The target was a cysteine methyltransferase from Actinomycetes, possibly a single domain of it.

Target sequence: MERVREPDEFAERVLDLVERIPPGMVMSYGDVAEYLGEGGPRQVGRVMSLWGGGVPWWRVIRADGSAPPGHEARARAHWREEGTALRGDRVDMRHARWPGP

Starting binder sequence: MESEEERRRRRERRRERMKELLRELIEEYGFDDAEEFYEAFRRDPERFDYAPLGSFQGQKKPLRAIILDLLEDLIEEERRR

Here is the predicted structure of the unmutated complex.
């Protein structure tokens, strides 16, 4: 049986980018894929679901400004701490969206 | 261009952050060490809330493998003490 030990090359590129998102800014899963020119939002989401604990995962969100399901309270706590622009219970994407490095 | 050493250091840094989250989880659940937690987690991974490490919708089995791999590192570190 083959063990999962390390992120692959694509996952590394995703994680590298996510670490560079400034506090108070966010990218959608699709934004990440578009910046990298590789994969799509689902593939980015898979990387985050497996390896996100090592990066500021709350800065990668759904396109509508919402947190990943099951992480809403934790994400909101981080957003408040970082001063992320909010609109209701969601990130205000017009103001908080980071275009990339 | 980034060197292989720089890439290796980045991978190691992220892994160390994930291991630190695991150490915190082990402590919060009241286990004595990583080996004790490993055995409990292996028997019933659903008992624990490991959301800080990851797992969005339907990724539980691959994440479980990663957590077990991280725990093996922690156990080895403990044995070197």
């Amino acid at each position: 049986m083959e063990r999962v030990r390390e992120p692959d090359e694509f996952a590394e590129r995703v994680l590298d980018l996510v670490e560079r998102i400034p506090p108070g800014m966010v990218m959608s899963y699709g934004d990440v894929a578009e910046y990298l020119g590789e994969g799509g939002p689902r593939q980015v989401g898979r990387v985050m679901s497996l390896w996100g604990g090592g990066v500021p995962w709350w800065r990668v969100i759904r396109a509508d400004g919402s947190a990943p399901p099951g992480h809403e309270a934790r994400a909101r706590a981080h957003w408040r701490e970082e001063g992320t622009a909010l609109r209701g219970d969601r990130v205000d994407m017009r103001h908080a969206r980071w275009p990339g490095p | 261009m980034e060197s292989e050493e720089e890439r290796r250091r980045r991978r190691e840094r992220r892994r160390e952050r994930m291991k630190e989250l695991l150490r915190e989880l082990i402590e919060e659940y009241g286990f004595d060490d990583a080996e004790e937690f490993y055995e409990a987690f292996r028997r019933d991974p659903e008992r624990f809330d490991y959301a800080p490490l990851g797992s969005f919708q339907g990724q539980k089995k691959p994440l479980r493998a990663i957590i077990l791999d991280l725990l093996e590192d922690l156990i080895e570190e403990e044995r070197r003490r």

All structures and effects on binding described here were inferred by computation, and none was observed in an experiment.

## Design 1: positions 63 and 66

Binding with Leu63→Asn and Ile66→Pro was predicted to worsen, so the starting binder remained the parent, the best design so far. In the binder's third helix, Leu63 had rested on target Leu50, and Ile66 on target Val4, Leu50 and Trp51. Asn63 kept its contact and added a hydrogen bond to target Ser49, but Pro66 reached only Leu50. The pose shifted, bringing new hydrogen bonds to target His71 and Tyr29. These may not have repaid the lost nonpolar contact or the strain of proline in a helix.

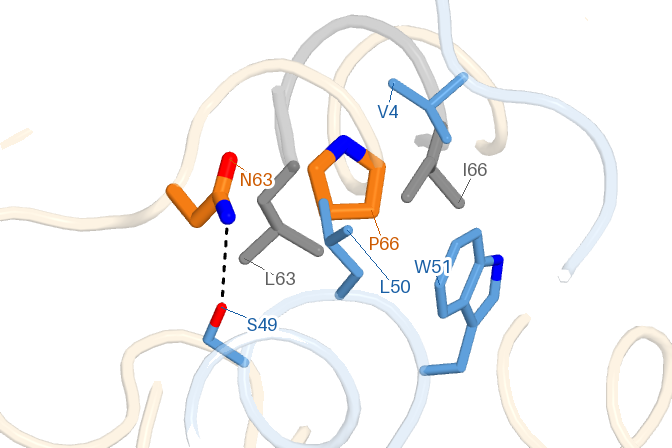
Leu63→Asn and Ile66→Pro beside target Val4, Ser49, Leu50 and Trp51, with old side chains in gray, new ones in orange and target residues in blue. Only one of the repeated predictions is pictured each time, with dashes for its possible hydrogen bonds; only those that persist from model to model count as bonds in the text.

## Design 2: positions 17 and 72

The variant with Arg17→Tyr and Glu72→Gln showed far poorer predicted binding and was dropped. Arg17, in the first helix, had formed a salt bridge with target Glu19 and a hydrogen bond to the backbone of target Gly54. Glu72, in the third helix, had no lasting contact. The variant could not be placed reliably on the target, so the loss of arginine's charge was only a plausible cause.

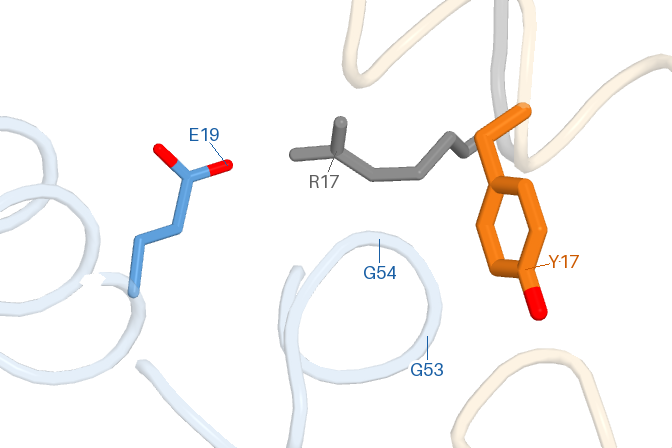
Arg17→Tyr with target Glu19, Gly53 and Gly54.

## Design 3: positions 14 and 54

For Arg14→Tyr with Gly54→His, the computed verdict was a large loss, and the parent stood. Arg14, in the first helix, had paired with the acidic target residues Glu12, Asp16 and Glu19, while the binder's loop residue Gly54 only grazed target Ser49 and His71. No dependable pose emerged. Either removing the charge or crowding the loop could have been responsible.

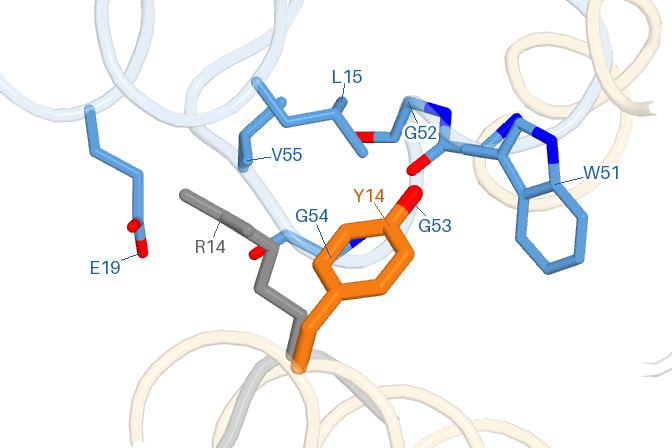
Arg14→Tyr, laid onto the parent's pose, with target Leu15, Glu19 and Trp51 through Val55.

## Design 4: positions 59 and 62

With Gln59→His and Pro62→Glu, the modelled grip on the target was tighter than before, and this design became the parent. His59, in the loop, lay against target Arg46 and Ser49 as glutamine had. Glu62, in the third helix, kept proline's contact with target Leu50, reached target Val4 and formed a salt bridge with Arg46. That charge pair was an attractive explanation, although neither substitution was tested alone.

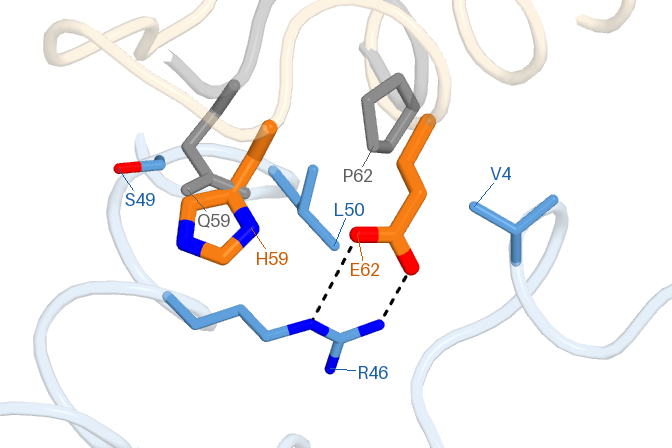
Gln59→His and Pro62→Glu with target Val4, Arg46, Ser49 and Leu50.

## Design 5: position 63

As a variant of the parent, Leu63→Gln was predicted to be a weaker binder and was not kept. Glutamine traded packing against target Leu50 for a hydrogen bond to the backbone of target Ser49, and binder Leu53 lost its backbone bond to target Gly53. A polar group must shed water to enter an interface, so a new hydrogen bond may have been poor compensation for leucine's hydrophobic contact.

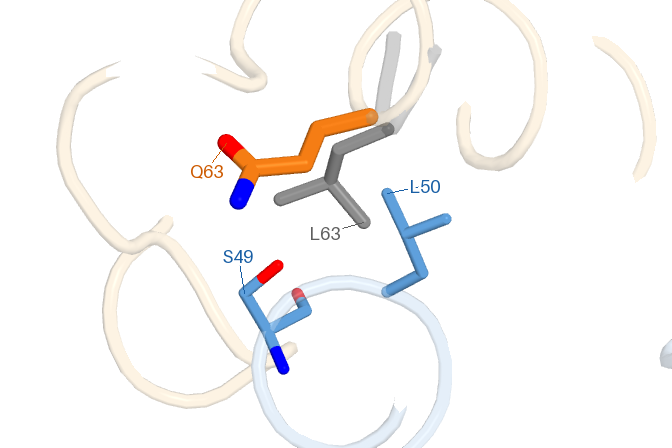
Leu63→Gln with target Ser49 and Leu50.

## Design 6: positions 11 and 17

Predicted binding with Arg11→His and Arg17→Ser worsened sharply, and both were discarded. In the first helix, His11 lay against target Glu6 and Pro7 in place of arginine's salt bridge to target Glu12. Ser17 gave up the bridge to target Glu19 and scarcely reached target Gly54. Binder Arg14 picked up Glu12, but binder Ile66 lost target Val4. The helix had probably given up too much positive charge opposite an acidic surface.

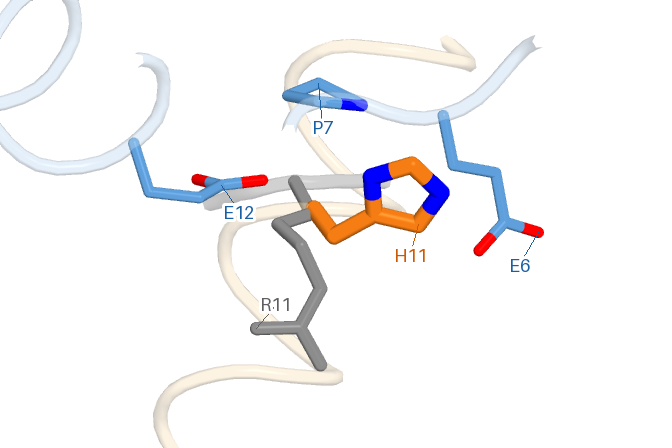
Arg11→His with target Glu6, Pro7 and Glu12.

## Design 7: position 14

The Arg14→Leu variant showed poorer computed binding, leaving the parent in place. Arginine had bridged to target Asp16 and Glu19 and lain against target Leu15 and Val55. Leucine settled instead against target Pro7, Trp51 and Gly54. The binder's loop gained contacts with target Gly52 and Ser49, while binder Ile66 lost target Val4. This lone substitution suggested that nonpolar packing could not replace the charge pairing at position 14.

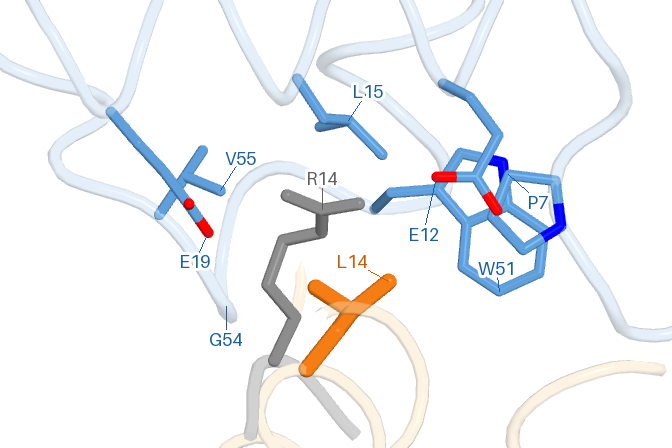
Arg14→Leu with target Pro7, Glu12, Leu15, Glu19, Trp51, Gly54 and Val55.

## Design 8: positions 61 and 66

For Lys61→Arg with Ile66→Val, the predicted verdict was a gain, and both were carried forward. In the third helix, Arg61 just brushed target Met1, where lysine had no steady partner. The smaller Val66 kept target Trp51 but drew back from Val4 and Leu50. Binder Met18 gained target Gly54, and binder Phe56 exchanged packing on target Ser49 for a backbone hydrogen bond to it and contact with target Gly52. The substituted residues' own contacts did not explain the gain, which may have come from this reseating.

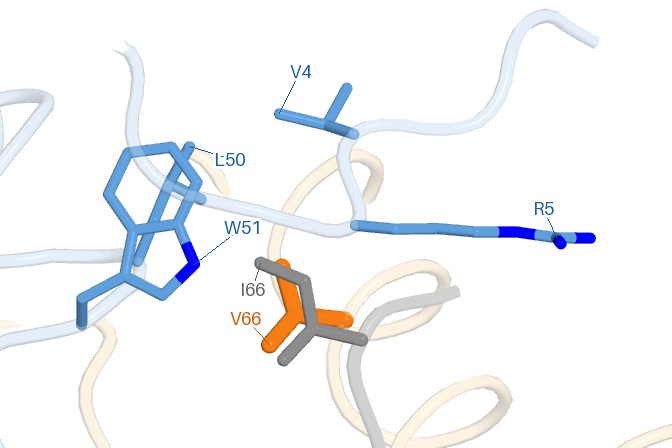
Ile66→Val with target Val4, Arg5, Leu50 and Trp51.

## Design 9: position 55

With Ser55→Asn, the expected grip was about the same as before, so serine stayed. Both residues held this binder loop position to target Ser49 through a hydrogen bond between backbones. Such a bond requires no particular side chain, which probably made the exchange of one small polar residue for another unimportant.

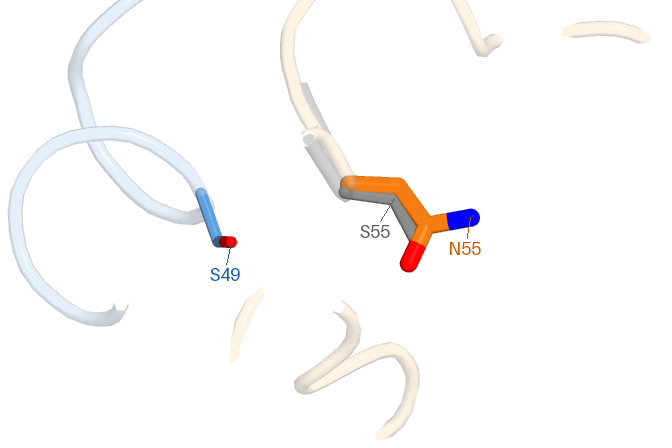
Ser55→Asn with target Ser49.

## Design 10: position 55

As a variant of the same parent, Ser55→Gly was predicted to be a stronger binder, and it became the new parent. The backbone bond to target Ser49 persisted, so the contacts offered no explanation. Glycine tolerates backbone angles that are costly for serine and asparagine, and it may have let the loop lie more comfortably against the target.

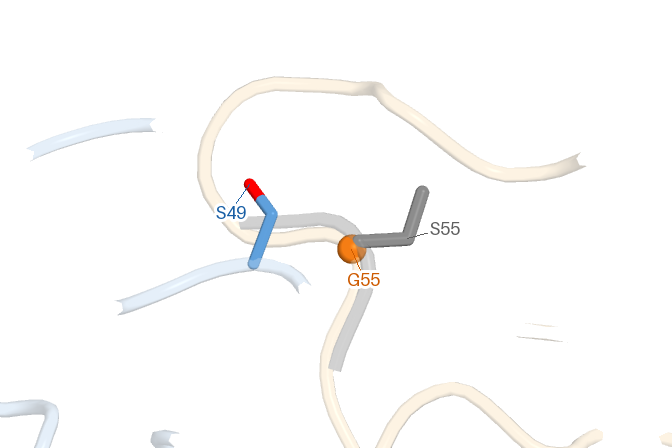
Ser55→Gly with target Ser49.

## Design 11: positions 14 and 66

Binding with Arg14→His and Val66→Phe was computed to worsen greatly, and neither was retained. Arg14 had bridged to target Glu12, Asp16 and Glu19, and Val66 had by then sat against target Val4 and Trp51. The variant's placement was too uncertain to interpret. Histidine is shorter than arginine and mostly uncharged, while phenylalanine may have been too bulky for valine's space.

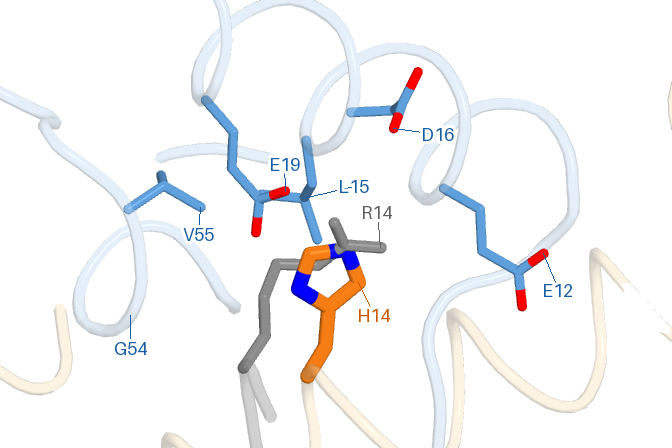
Arg14→His with target Glu12, Leu15, Asp16, Glu19, Gly54 and Val55.

## Design 12: positions 56 and 59

The variant with Phe56→Lys and His59→Phe showed much poorer predicted binding and was set aside. The ring of binder Phe56 had nestled among target Met48, Gly52, Gly53, Trp57, Pro68 and His71, whereas Lys56 engaged only target Ser49. Phe59 kept histidine's contacts with target Arg46 and Ser49. The loop also lost its links to target Arg74, His71 and Tyr29. Vacating the largely nonpolar site at position 56 seemed the likelier cause.

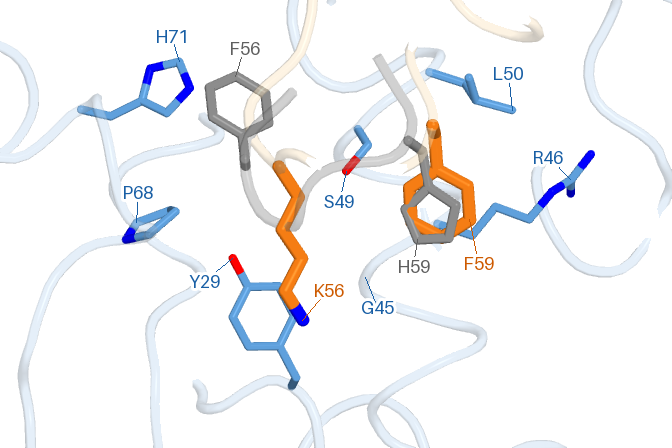
Phe56→Lys and His59→Phe with target Tyr29, Gly45, Arg46, Ser49, Leu50, Pro68 and His71.

## Design 13: positions 10 and 52

For Arg10→Ile with Pro52→Phe, the modelled verdict was a loss, and the parent was unchanged. Ile10, in the first helix, could not keep arginine's salt bridge to target Asp16. In the loop, Phe52 only skimmed target Arg74, against which proline had packed. Binder Arg7 formed bridges to target Glu12 and Asp16, but binder Arg14, Arg17 and Met18 lost contacts with target Glu19 or Gly54. Replacement charge pairs apparently did not make up for the looser fit.

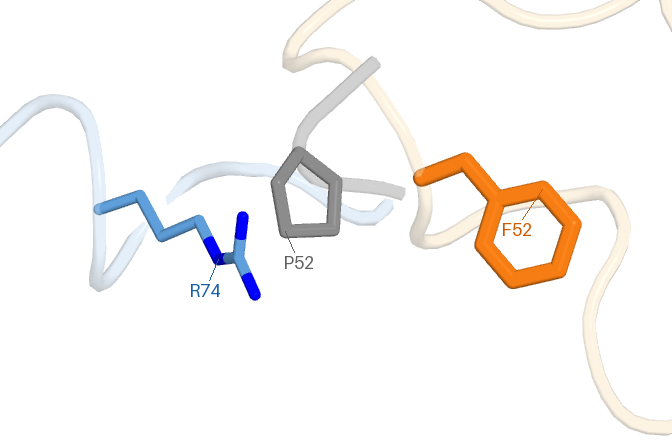
Pro52→Phe with target Arg74.

## Design 14: positions 56 and 57

With Phe56→Tyr and Gln57→Pro, the predicted grip was looser than before, and the pair was dropped. Tyr56 kept target Met48, Pro68 and His71 but lost Gly52, Gly53 and Trp57. Binder Gln57 had hydrogen-bonded to target Tyr29 and Arg62, and through its backbone to target Ser49. Proline, which lacks both a polar side chain and a backbone NH, touched only target Pro69. Backbone bonds from binder Leu53 and Gly58 also disappeared, although binder Gly55 gained one. Either substitution could have unsettled the loop.

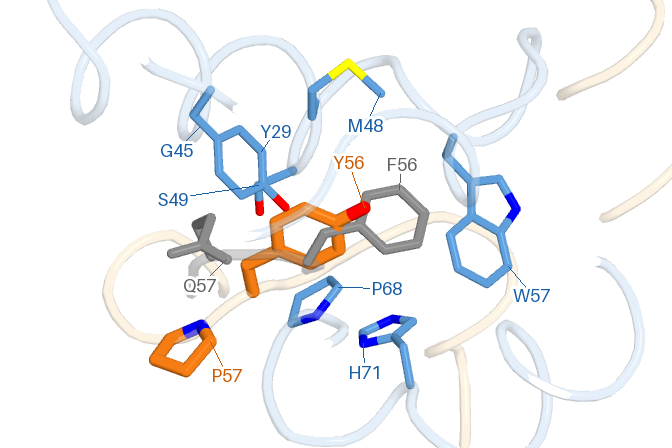
Phe56→Tyr and Gln57→Pro with target Tyr29, Gly45, Met48, Ser49, Trp57, Pro68 and His71.

## Design 15: positions 17 and 63

As a variant of the parent, the design with Arg17→Gln and Leu63→Phe was predicted to be a far weaker binder and was not kept. Gln17 still lay against target Gly54 but lost the hydrogen bond to it and the salt bridge to target Glu19. Phe63 met target Leu50 as leucine had, while the loop lost links to target Arg74, His71 and Gly52. The result again pointed to a role for Arg17, though the larger ring at position 63 may have contributed.

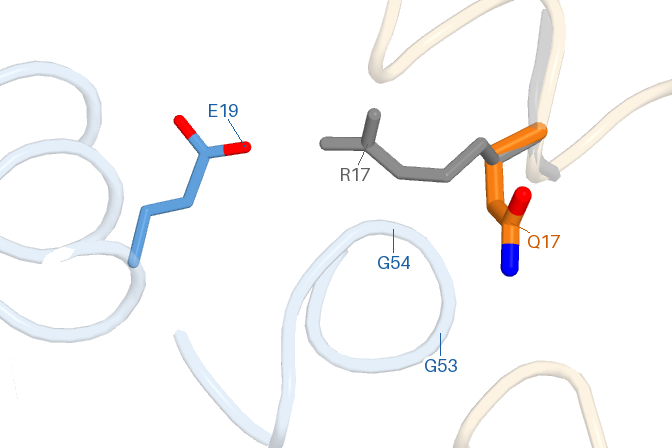
Arg17→Gln with target Glu19, Gly53 and Gly54.

## Design 16: position 56

Predicted binding with Phe56→Val worsened markedly, so phenylalanine stayed. Valine touched only target Ser49, abandoning the site lined by target Met48, Trp57, Pro68 and His71. The loop's hydrogen bonds to target His71 and Tyr29 were lost too, as was binder Met18's contact with target Gly54. Hydrophobicity alone was apparently insufficient: the site seemed to need the reach and flat face of a ring.

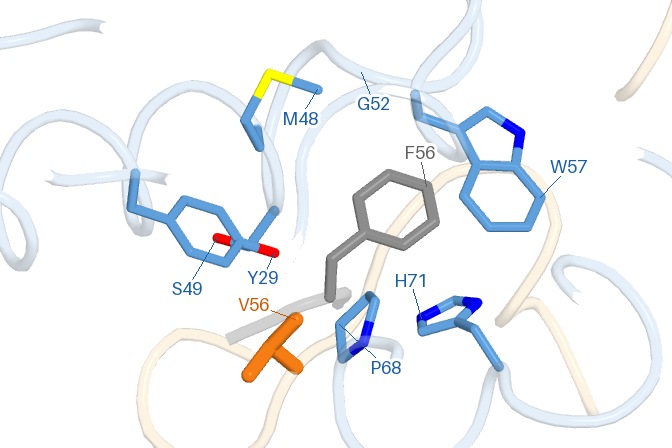
Phe56→Val with target Tyr29, Met48, Ser49, Gly52, Trp57, Pro68 and His71.

## Design 17: positions 53 and 58

The variant with Leu53→Val and Gly58→Leu showed far poorer modelled binding and was discarded. Val53 lost leucine's backbone bond to target Gly53 and lay against target Met48, Ser49 and Gly52 instead. Leu58 lost glycine's backbone bond to target Ser49 and found no stable partner. The pose moved, and target Arg74 switched from binder Asp49 to binder Glu28. A residue branched near the backbone, or added bulk in place of glycine, may have distorted the loop.

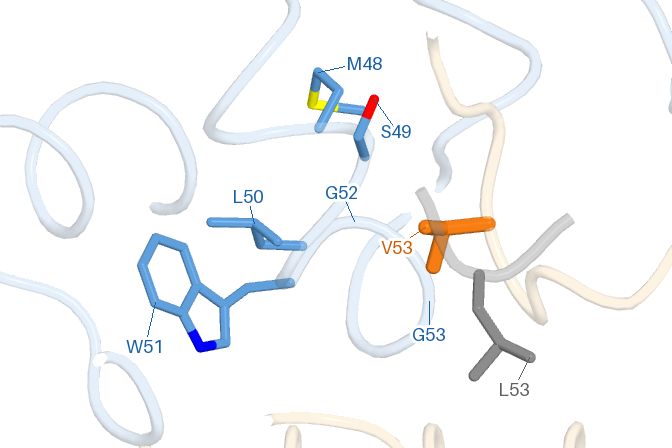
Leu53→Val, with the parent laid onto the new pose, beside target Met48 through Gly53.

## Design 18: positions 53 and 63

For Leu53→Ile with Leu63→Met, the computed verdict was a large loss, and both leucines stayed. Ile53 kept the backbone bond to target Gly53, and Met63 still met target Leu50, so the direct contacts did not account for the result. Elsewhere, binder Met18, Asp49 and Ala51 lost target Gly54, Arg74 and His71, respectively. Even conservative changes of shape may have altered how the loop was supported.

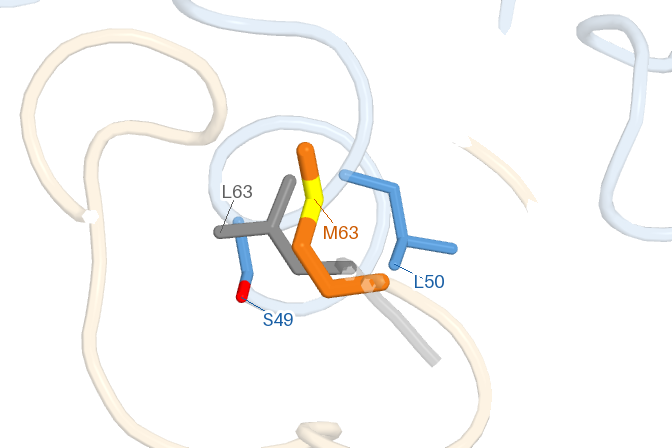
Leu63→Met with target Ser49 and Leu50.

## Design 19: positions 57 and 65

With Gln57→Phe and Ala65→Pro, the predicted grip was much looser than before, and the parent was retained. Phe57 lay against target Tyr29, Gly45, Pro68 and Pro69 but made none of glutamine's hydrogen bonds. Position 65 remained at the fringe of the interface near target Val4, though proline could have disturbed the third helix. Binder Phe56 slipped from target Gly52 and Gly53, and binder Asp49 lost its salt bridge. The two substitutions' effects could not be separated.

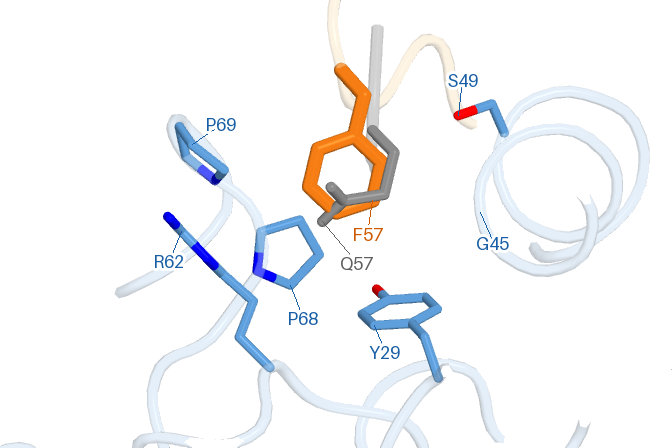
Gln57→Phe with target Tyr29, Gly45, Ser49, Arg62, Pro68 and Pro69.

## What the predictions favored

Design 10 was the best overall, carrying Ser55→Gly, Gln59→His, Lys61→Arg, Pro62→Glu and Ile66→Val. It had a confidently modelled interface and was predicted to bind far better than the starting binder.

Final binder sequence: MESEEERRRRRERRRERMKELLRELIEEYGFDDAEEFYEAFRRDPERFDYAPLGGFQGHKRELRAVILDLLEDLIEEERRR

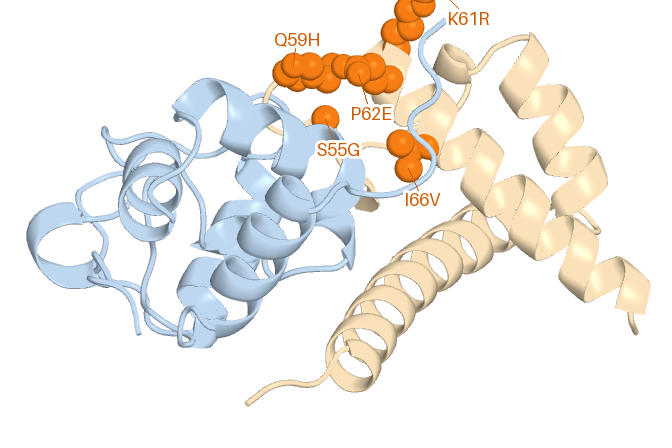
The whole final complex, with the target in pale blue, the binder in pale orange and side chains that differ from the start as orange spheres.

Opposite target Glu12, Asp16 and Glu19, the predictions favored arginines along the binder's first helix. The evidence was most direct for Arg14, since Arg10, Arg11 and Arg17 were changed only alongside other residues.

In the binder's loop, they favored Phe56 in the site around target Met48, Trp57 and Pro68, a hydrogen-bonding Gln57 toward target Tyr29 and Arg62, and glycine at position 55. The best design also kept Leu53, Gly54 and Gly58, whose backbones bonded to the target, and Asp49 opposite target Arg74.

In the third helix, they favored Leu63 and a compact Val66 against the nonpolar patch of target Val4, Leu50 and Trp51, with Glu62 facing target Arg46. The gains at positions 62 and 66 were shared with His59 and Arg61, respectively.

The changes to avoid, by these predictions, were removing the first helix's positive charges, replacing Phe56 with a nonaromatic residue and making position 63 polar. Designs that put proline into the third helix or bulk in place of the loop's glycines also fared worse, though always with a second substitution. New contacts seldom helped when they came at the expense of the loop's existing hold on the target.